A nanobody against the autoproteolytic subunit of DNA polymerase V

The surface covered by this nanobody consists mostly of loops, with small contributions from strands and a helix, and it mixes polar and hydrophobic side chains. It belongs to the autoproteolytic subunit of the error-prone translesion DNA polymerase V of Enterobacteriaceae. Every structure and binding outcome described here is computed, not measured.

Target sequence: MATFSAFENPAQDFITSRIDLNELLAPNQNSIYYFKAAGECMIEGGISEGDLLVVDSSLNPEHGCIVIAVVEAEFIVRQLHLHPVVQLTPLNVKFKPIIIANEDTLDIFGVVTFIIKSAK

Starting nanobody: QVQLQESGGGLEQAGDSLRLSCAASGLTISFPVTGWFRQAPGKEREFVAYIRSFDDETYYTNSVKGRFTISRDNAKNTVYLQMNSLKPEDTAVYYCARKNNNGPSTSEEDYDYWGQGTQVTVSS

This is the structural model for those sequences.
């Protein structure tokens, strides 16, 4: 069909650029969890009240990761610091970090991989 | 250093019960997926069961399902394997293992910390 354009079907090219949100956010659905953020502890890290957090429980947490931890039977979101001491650090100067003493253990549920904000 | 210590192994007769314990120490960060594996003489190590402690999800290999129960005690940072209706085929060294994350797995290569093992022998 000589009158059909142009080199390629533009819809075909755009289709190859389309993002599958399940593939991007939840490549292993058995390990992916969604949390709604509350409070102000992480606002300087771009996490605001009501944001949706995508959490991967199968990732190894590393220094500097944003994690969901379990502290006193509550899920909280913090930045993990592994050195010089293990601590859960808020990303808000108004709040104090939680330092993990040597005889205590820190339960990490998973690593925050995406922050999804409503534009409205 | 992370250390896992199994205990409770021994010699039992077929049909009897035995409870293994896995205690963890030296962990600053707790990863709540614990697995049990076993290795019979001359065989490769095989998966037995895992527990994920945040929701108590459990999974068992088919040959032990209904006979073995995995459980935990958070206060003691200990995971148990209750082995009922023992069979001679259950004879093996039993290992506990933990992962660096909370993703459950039946594959031994996904587990990062291992105990030294405890012998379970079941005679006819």
């Amino acid at each position: 069909m000589a009158t059909f354009s142009a080199f390629e079907n533009p819809a075909q090219d755009f289709i190859t650029s389309r993002i599958d949100l399940n593939e991007l956010l939840a490549p292993n659905q058995n390990s992916i969890y969604y949390f709604k953020a509350a409070g102000e502890c992480m606002i300087e890290g771009g996490i605001s009240e009501g944001d949706l957090l995508v959490v991967d429980s199968s990732l190894n947490p590393e220094h500097g990761c944003i994690v969901i931890a379990v502290v006193e039977a509550e899920f909280i979101v913090r930045q993990l610091h592994l050195h010089p001491v293990v601590q859960l650090t808020p990303l808000n100067v108004k709040f104090k970090p939680i330092i993990i003493a040597n005889e205590d253990t820190l339960d990490i549920f998973g690593v925050v991989t995406f922050i999804i904000k409503s534009a409205k | 250093q992370v250390q896992l210590q199994e205990s409770g192994g021994g010699l039992e007769q077929a049909g009897d019960s035995l409870r293994l314990s896995c205690a963890a120490s030296g962990l600053t960060i707790s990863f709540p997926v614990t697995g049990w594996f076993r290795q019979a003489p001359g065989k490769e190590r095989e998966f037995v069961a895992y527990i994920r402690s945040f929701d108590d999800e459990t999974y068992y290999t088919n040959s032990v399902k209904g006979r073995f129960t995995i459980s935990r005690d958070n206060a003691k940072n200990t995971v148990y394997l209750q082995m009922n209706s023992l069979k001679p085929e259950d004879t093996a060294v039993y290992y506990c293992a933990r992962k660096n994350n909370n993703g459950p797995s039946t594959s031994e290569e996904d587990y990062d910390y291992w105990g030294q093992g405890t012998q379970v022998t079941v005679s006819s």

Numbering is sequential along each chain and follows no antibody scheme. Residues belong to the binder unless labelled as the target's. Initially, CDR1 lies along target L106 to I108, F54 of CDR2 rests on target F109, and CDR3 follows target S57 to N60. Each step edits the working design, the best so far, and is compared with it.

Step 1 is R52I/N101D. R52, in CDR2, grazes target Y33, while N101, in CDR3, packs against target S58 and L59 and hydrogen-bonds to the target's S58 backbone and N60. The pair likely makes the nanobody a much looser binder, and no reliable pose emerges. Aspartate lacks asparagine's side-chain hydrogen-bond donor, which may matter, but the effects of the two edits cannot be separated.

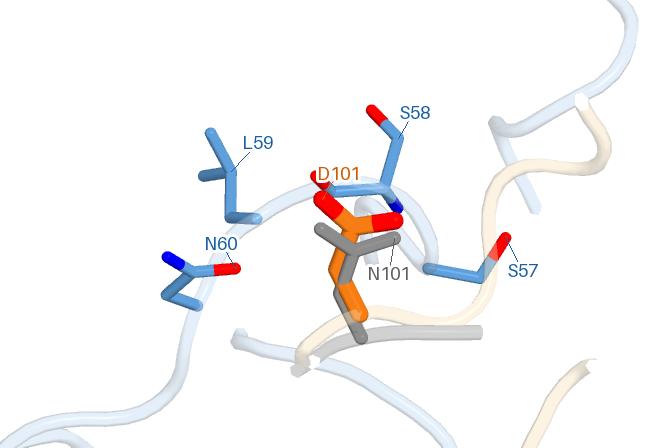
N101D near target S57 to N60, overlaid on the earlier pose, with the old side chain gray, the new one orange and target residues blue. Only one of the repeated predictions is pictured each time, with dashes for its possible hydrogen bonds; only those that persist from model to model count as bonds in the text.

Step 2, N101Y, replaces the same asparagine, with its bonds to target S58 and N60, by itself. The complex is likely far looser than with the working design, and its geometry is uncertain. A large ring probably cannot reproduce the short amide's close polar fit.

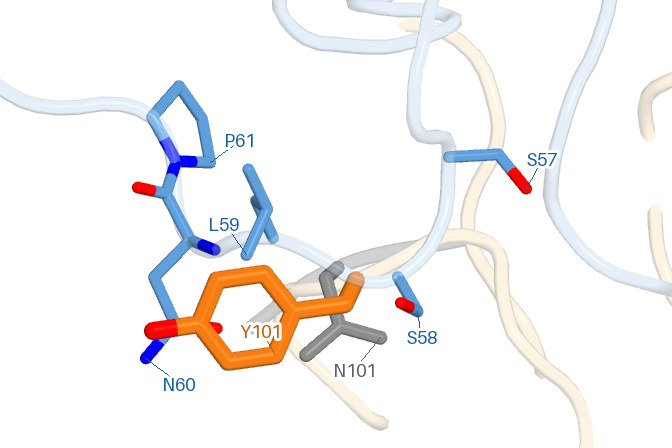
N101Y near target S57 to P61, overlaid on the earlier pose.

Step 3 is I29L/P32G, in CDR1, where I29 packs against target I108 and P32 has no lasting contact. This binder is predicted to bind much more weakly and cannot be placed with confidence. Leucine branches differently from isoleucine and glycine makes a loop more flexible, so either could be responsible.

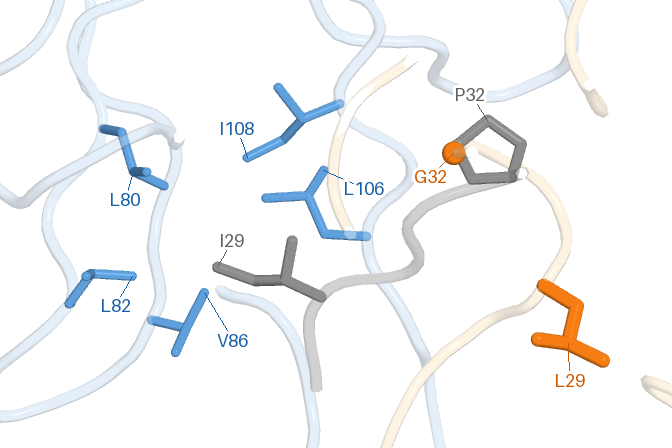
I29L/P32G on the earlier pose, with target L80, L82, V86, L106 and I108.

Step 4, G103Y, adds a side chain to a CDR3 glycine whose backbone hydrogen-bonds to that of target S57. The variant is expected to bind about as well. Tyrosine keeps that bond, packs against target N30, S31 and S58, and hydrogen-bonds to target N28. There appears to be room for a ring, although the added contacts bring no clear gain, and G103 stays.

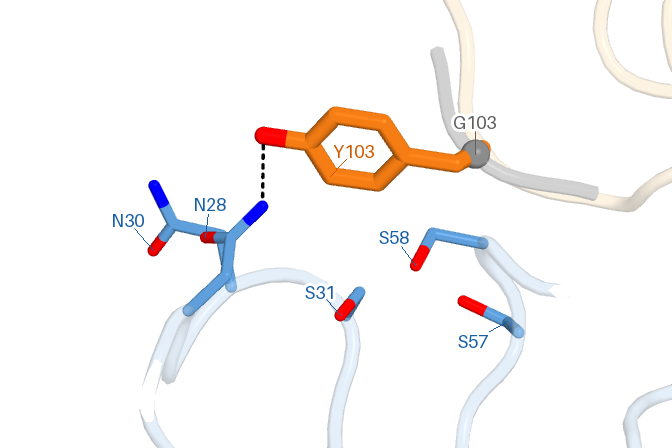
G103Y beside target N28, N30, S31, S57 and S58.

Step 5, I29W, enlarges the residue resting on target I108. Taken on its own, it appears to disfavor binding in the prediction, which yields no dependable pose. The indole is probably too bulky for this hydrophobic patch.

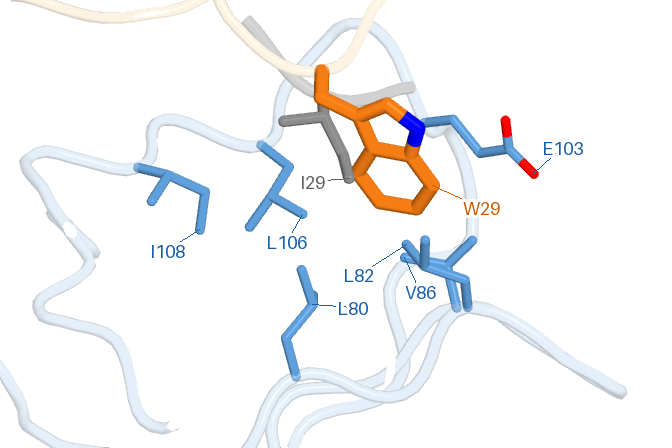
I29W with target L82, V86, L106 and I108.

Step 6 is N102Y. In CDR3, N102 packs against target S57, pairs with its backbone, and also hydrogen-bonds to the backbone of target F109. The edit likely makes a looser binder, with no well-defined pose. The asparagine bridges separate stretches of the target, which tyrosine may be too large to do.

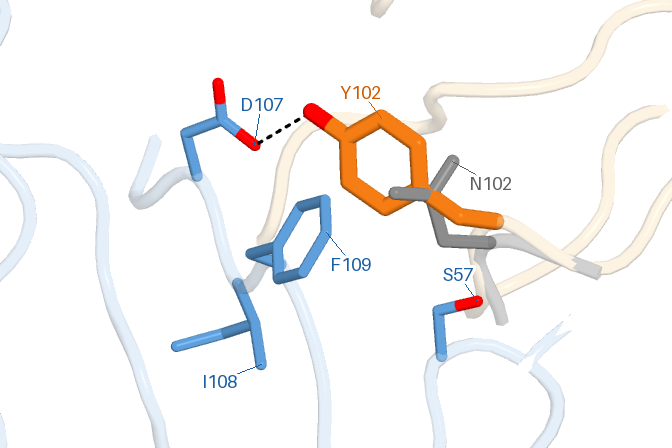
N102Y with target S57 and D107 to F109.

Step 7 is S30Y. In CDR1, S30 pairs with the backbone of target L106 and both packs against and hydrogen-bonds to target D107. The complex is likely looser, and its arrangement is unresolved. A small hydroxyl side chain probably suits the nearby carboxylate, whereas tyrosine holds its hydroxyl much farther out.

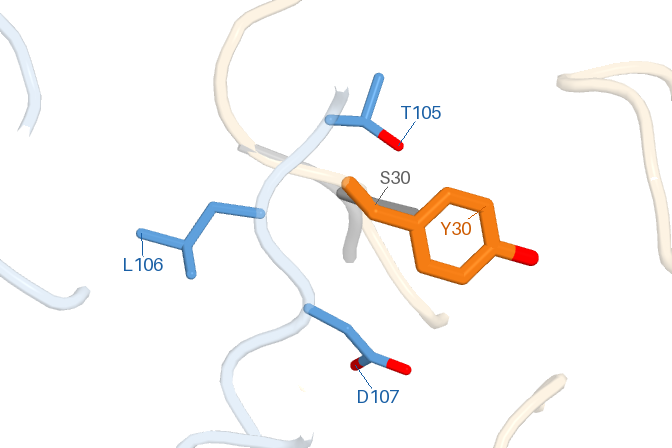
S30Y beside target T105, L106 and D107.

Step 8, N102T, puts a smaller polar residue at the bridge between target S57 and F109. This binder is predicted to bind more weakly, again without a trustworthy pose. Since both larger and smaller replacements lose ground, the reach and bonding geometry of the amide seem to matter.

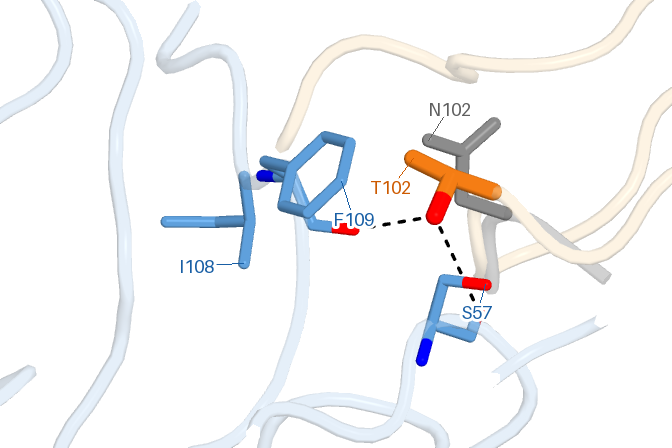
N102T with target S57, I108 and F109.

Step 9, N100R, changes a CDR3 residue that only brushes target N60 and P61. The variant is predicted to bind better and becomes the working design. Arginine packs against target N60, hydrogen-bonds to the backbone of target P61 and forms a salt bridge with target E62. Its length and positive charge probably let it use partners that asparagine cannot reach.

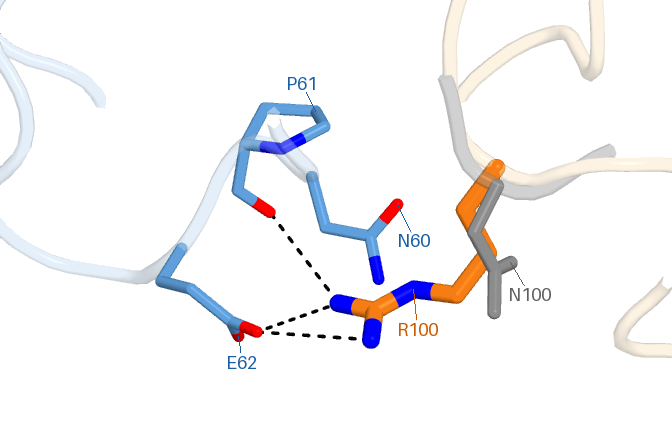
N100R beside target N60, P61 and E62.

Step 10, R100L, exchanges that arginine, which engages target N60 to E62, for a hydrophobic residue. By itself, the edit appears to disfavor modelled binding. Leucine still packs against target N60 but makes neither the hydrogen bond nor the salt bridge, suggesting that arginine's charged tip supplies the benefit.

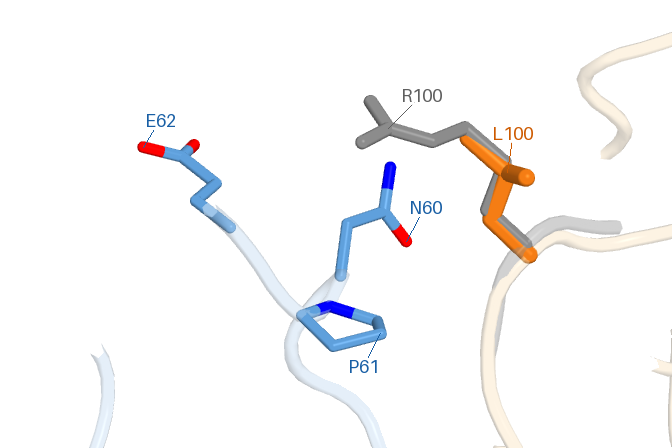
R100L beside target N60, P61 and E62.

Step 11 is L27S/T28Q, in CDR1. L27 lightly touches target D104 and T105, while T28 packs against target V86 and pairs with the backbone of target L106. The pair likely makes a much tighter binder, and both edits are carried forward. S27 only grazes target T105. Q28 keeps threonine's contacts and adds hydrogen bonds to the backbone of target I100 and A101. Glutamine's longer reach is a plausible cause, but removing a little-used leucine may also help, and neither edit is tested alone.

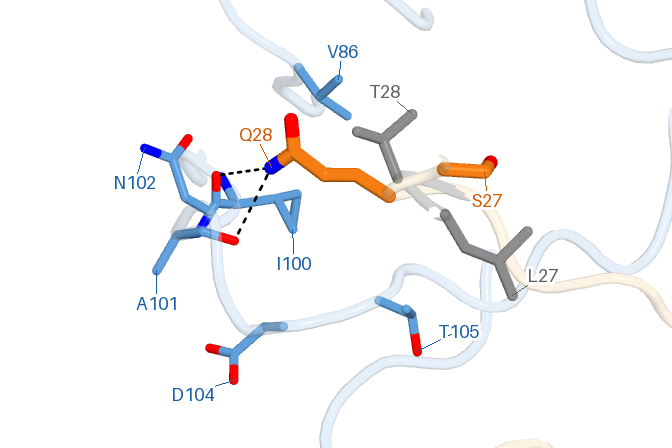
L27S/T28Q with target V86, I100, A101, N102, D104 and T105.

Step 12, G103H, returns to the glycine, which now makes only faint contact with target S57 and S58. The complex is likely tighter, and H103 joins the working design. Histidine packs against target N30, S31 and S58 and pairs with the backbone of target S57. Elsewhere, F54 gains packing on target V70, D107 and I108, while binder N102 loses its packing on target S57 and a bond to the backbone of target I108. The compact polar ring may suit this polar patch, or the gain may come from the wider adjustment. Tyrosine was tried in an earlier design, so the rings are not directly comparable.

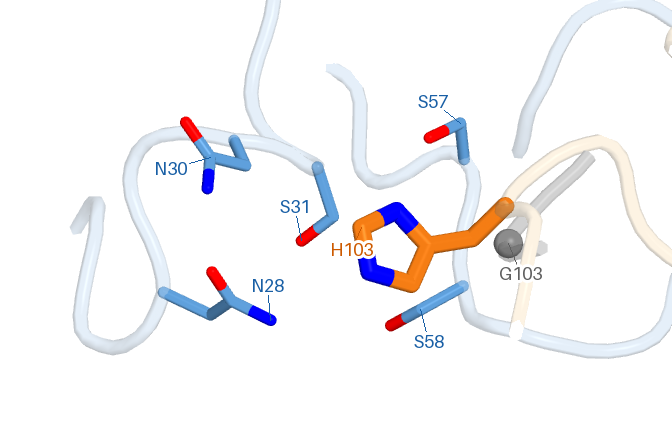
G103H beside target N28, N30, S31, S57 and S58.

Step 13 is I29L/P32W. I29 now packs against target L82, L106 and I108, and P32 brushes target I108. This binder is expected to bind far more weakly, and no credible pose is found. As in step 3, altered packing at position 29 cannot be distinguished from loss of the proline.

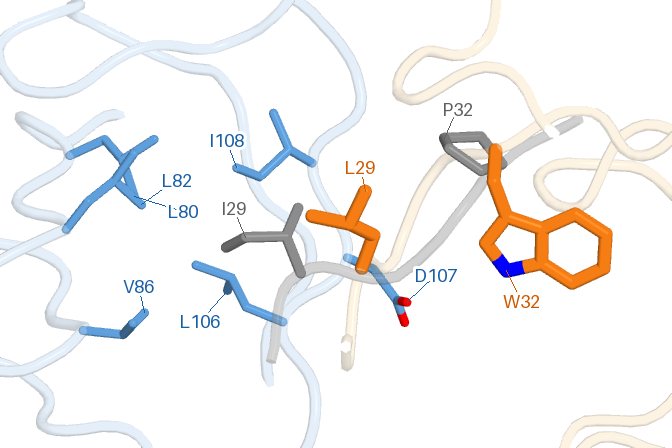
I29L/P32W on the earlier pose, with target L82, V86 and L106 to I108.

Step 14, P32V, changes only the proline, with its marginal contact to target I108. The variant is predicted to bind much worse. Valine just grazes target D107 and I108, so contacts do not explain the loss. Proline may hold CDR1 in shape, which could also account for steps 3 and 13.

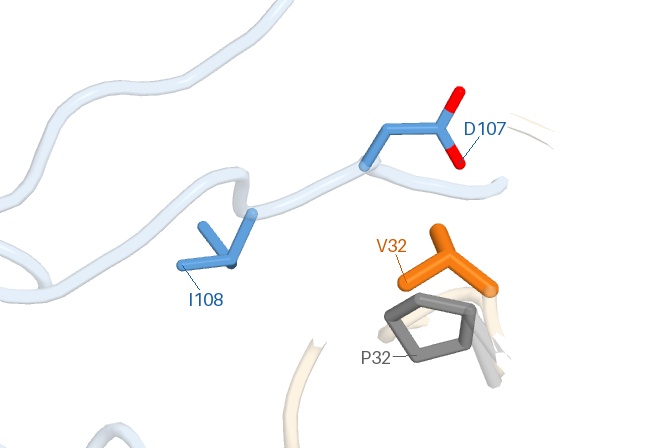
P32V near target D107 and I108.

Step 15 is R52N/D112F. R52 skims target Y33, and D112, in CDR3, skims target N60. Together, the edits appear to disfavor modelled binding strongly. Neither new residue holds a contact, and the pose shifts. S30 loses a hydrogen bond to the backbone of target L106, and R100 loses its bonds to target P61 and E62. One or both original residues may help position the loops.

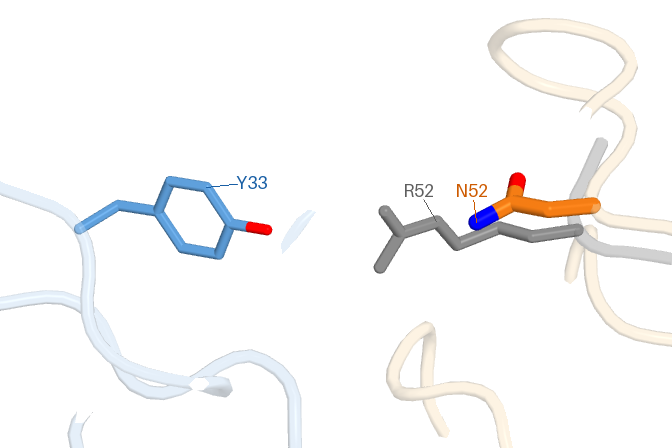
R52N near target Y33.

Step 16 is Q28Y/R52H. Q28 touches target V86 and bonds to the backbone of target I100, A101 and L106, while R52 skims target Y33. The pair likely makes a much looser binder. Y28 keeps the contacts with target V86 and L106 but trades those with target I100 and A101 for packing and a hydrogen bond on target N102. H52 has no stable contact, and I29 comes away from target I108. Either edit could be the cause, although every variant lacking R52 has fared much worse.

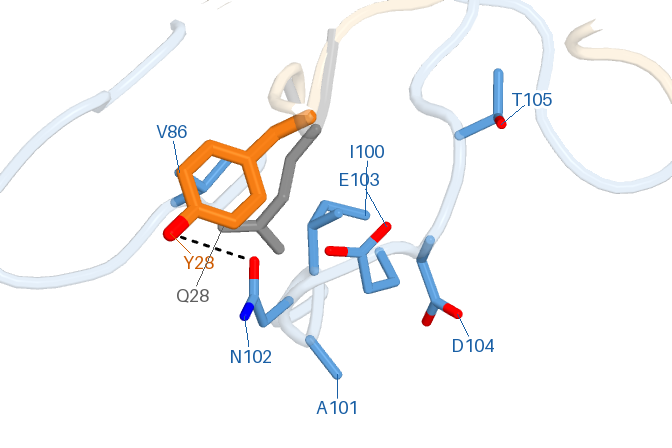
Q28Y with target V86 and I100 to T105.

Step 17, R100P, removes the arginine bonded to target P61 and E62. The complex is likely looser. Proline retains packing on target N60, and D112 gains a hydrogen bond to that residue. As with leucine, this apparently cannot replace arginine's salt bridge and hydrogen bond.

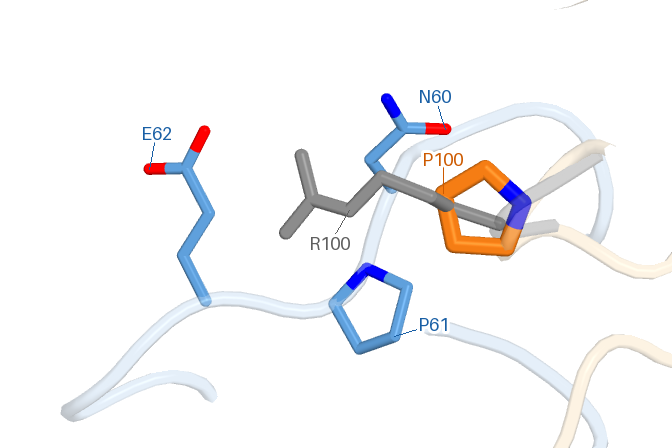
R100P beside target N60, P61 and E62.

Step 18, N102L, replaces the asparagine bonded to the backbone of target S57 and F109 with a nonpolar residue of similar size. This binder is predicted to bind more weakly. Leucine keeps the backbone pairing with target S57 and packs against target S57 and F109, but the hydrogen bond to the latter disappears, and F54 loses its packing on target D107 and I108. With tyrosine and threonine, this points to a need for the amide itself.

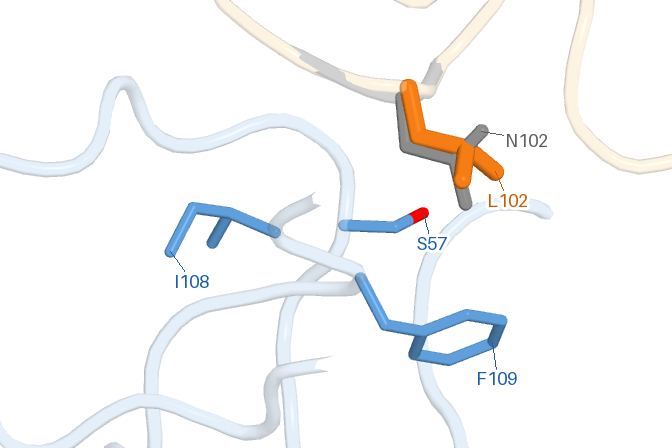
N102L with target S57, I108 and F109.

The best design overall is that of step 12, carrying L27S/T28Q/N100R/G103H. It has a confidently modelled interface and is predicted to bind far better than the starting nanobody.

Final nanobody: QVQLQESGGGLEQAGDSLRLSCAASGSQISFPVTGWFRQAPGKEREFVAYIRSFDDETYYTNSVKGRFTISRDNAKNTVYLQMNSLKPEDTAVYYCARKRNNHPSTSEEDYDYWGQGTQVTVSS

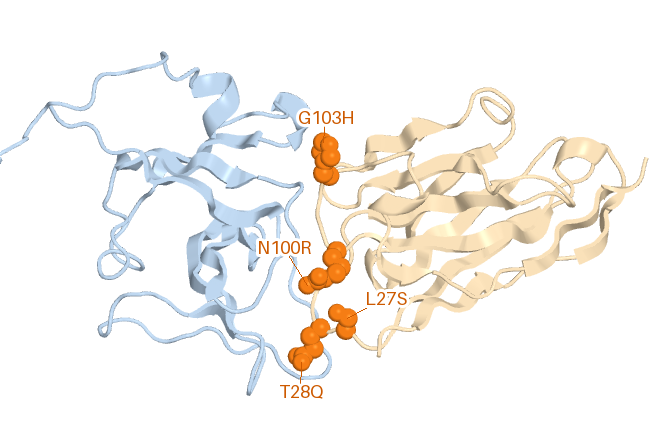
The final complex, with the target pale blue, the binder pale orange and side chains that differ from the start as orange spheres.

Against this target, the predictions favor polar side chains that reach exposed backbone, flanking a closely fitted hydrophobic contact. In CDR1, they favor Q28, together with S27, for the backbone of target I100 and A101, a medium aliphatic residue such as I29 on target L82, L106 and I108, and the small hydroxyl of S30 at target D107. F54, never varied, lays an aromatic ring across target V70 and D107 to F109. In CDR3, they favor a long cation at position 100 for target E62, asparagines at 101 and 102 for the target's S57 to N60 loop and F109 backbone, and histidine at 103 against target N30, S31 and S58.

The predictions argue against large aromatics at positions 29, 30, 101 and 102, and against nonpolar replacements at 100 and 102. They also favor keeping P32 and, less certainly because it was never changed alone, R52, although both make little contact with the target.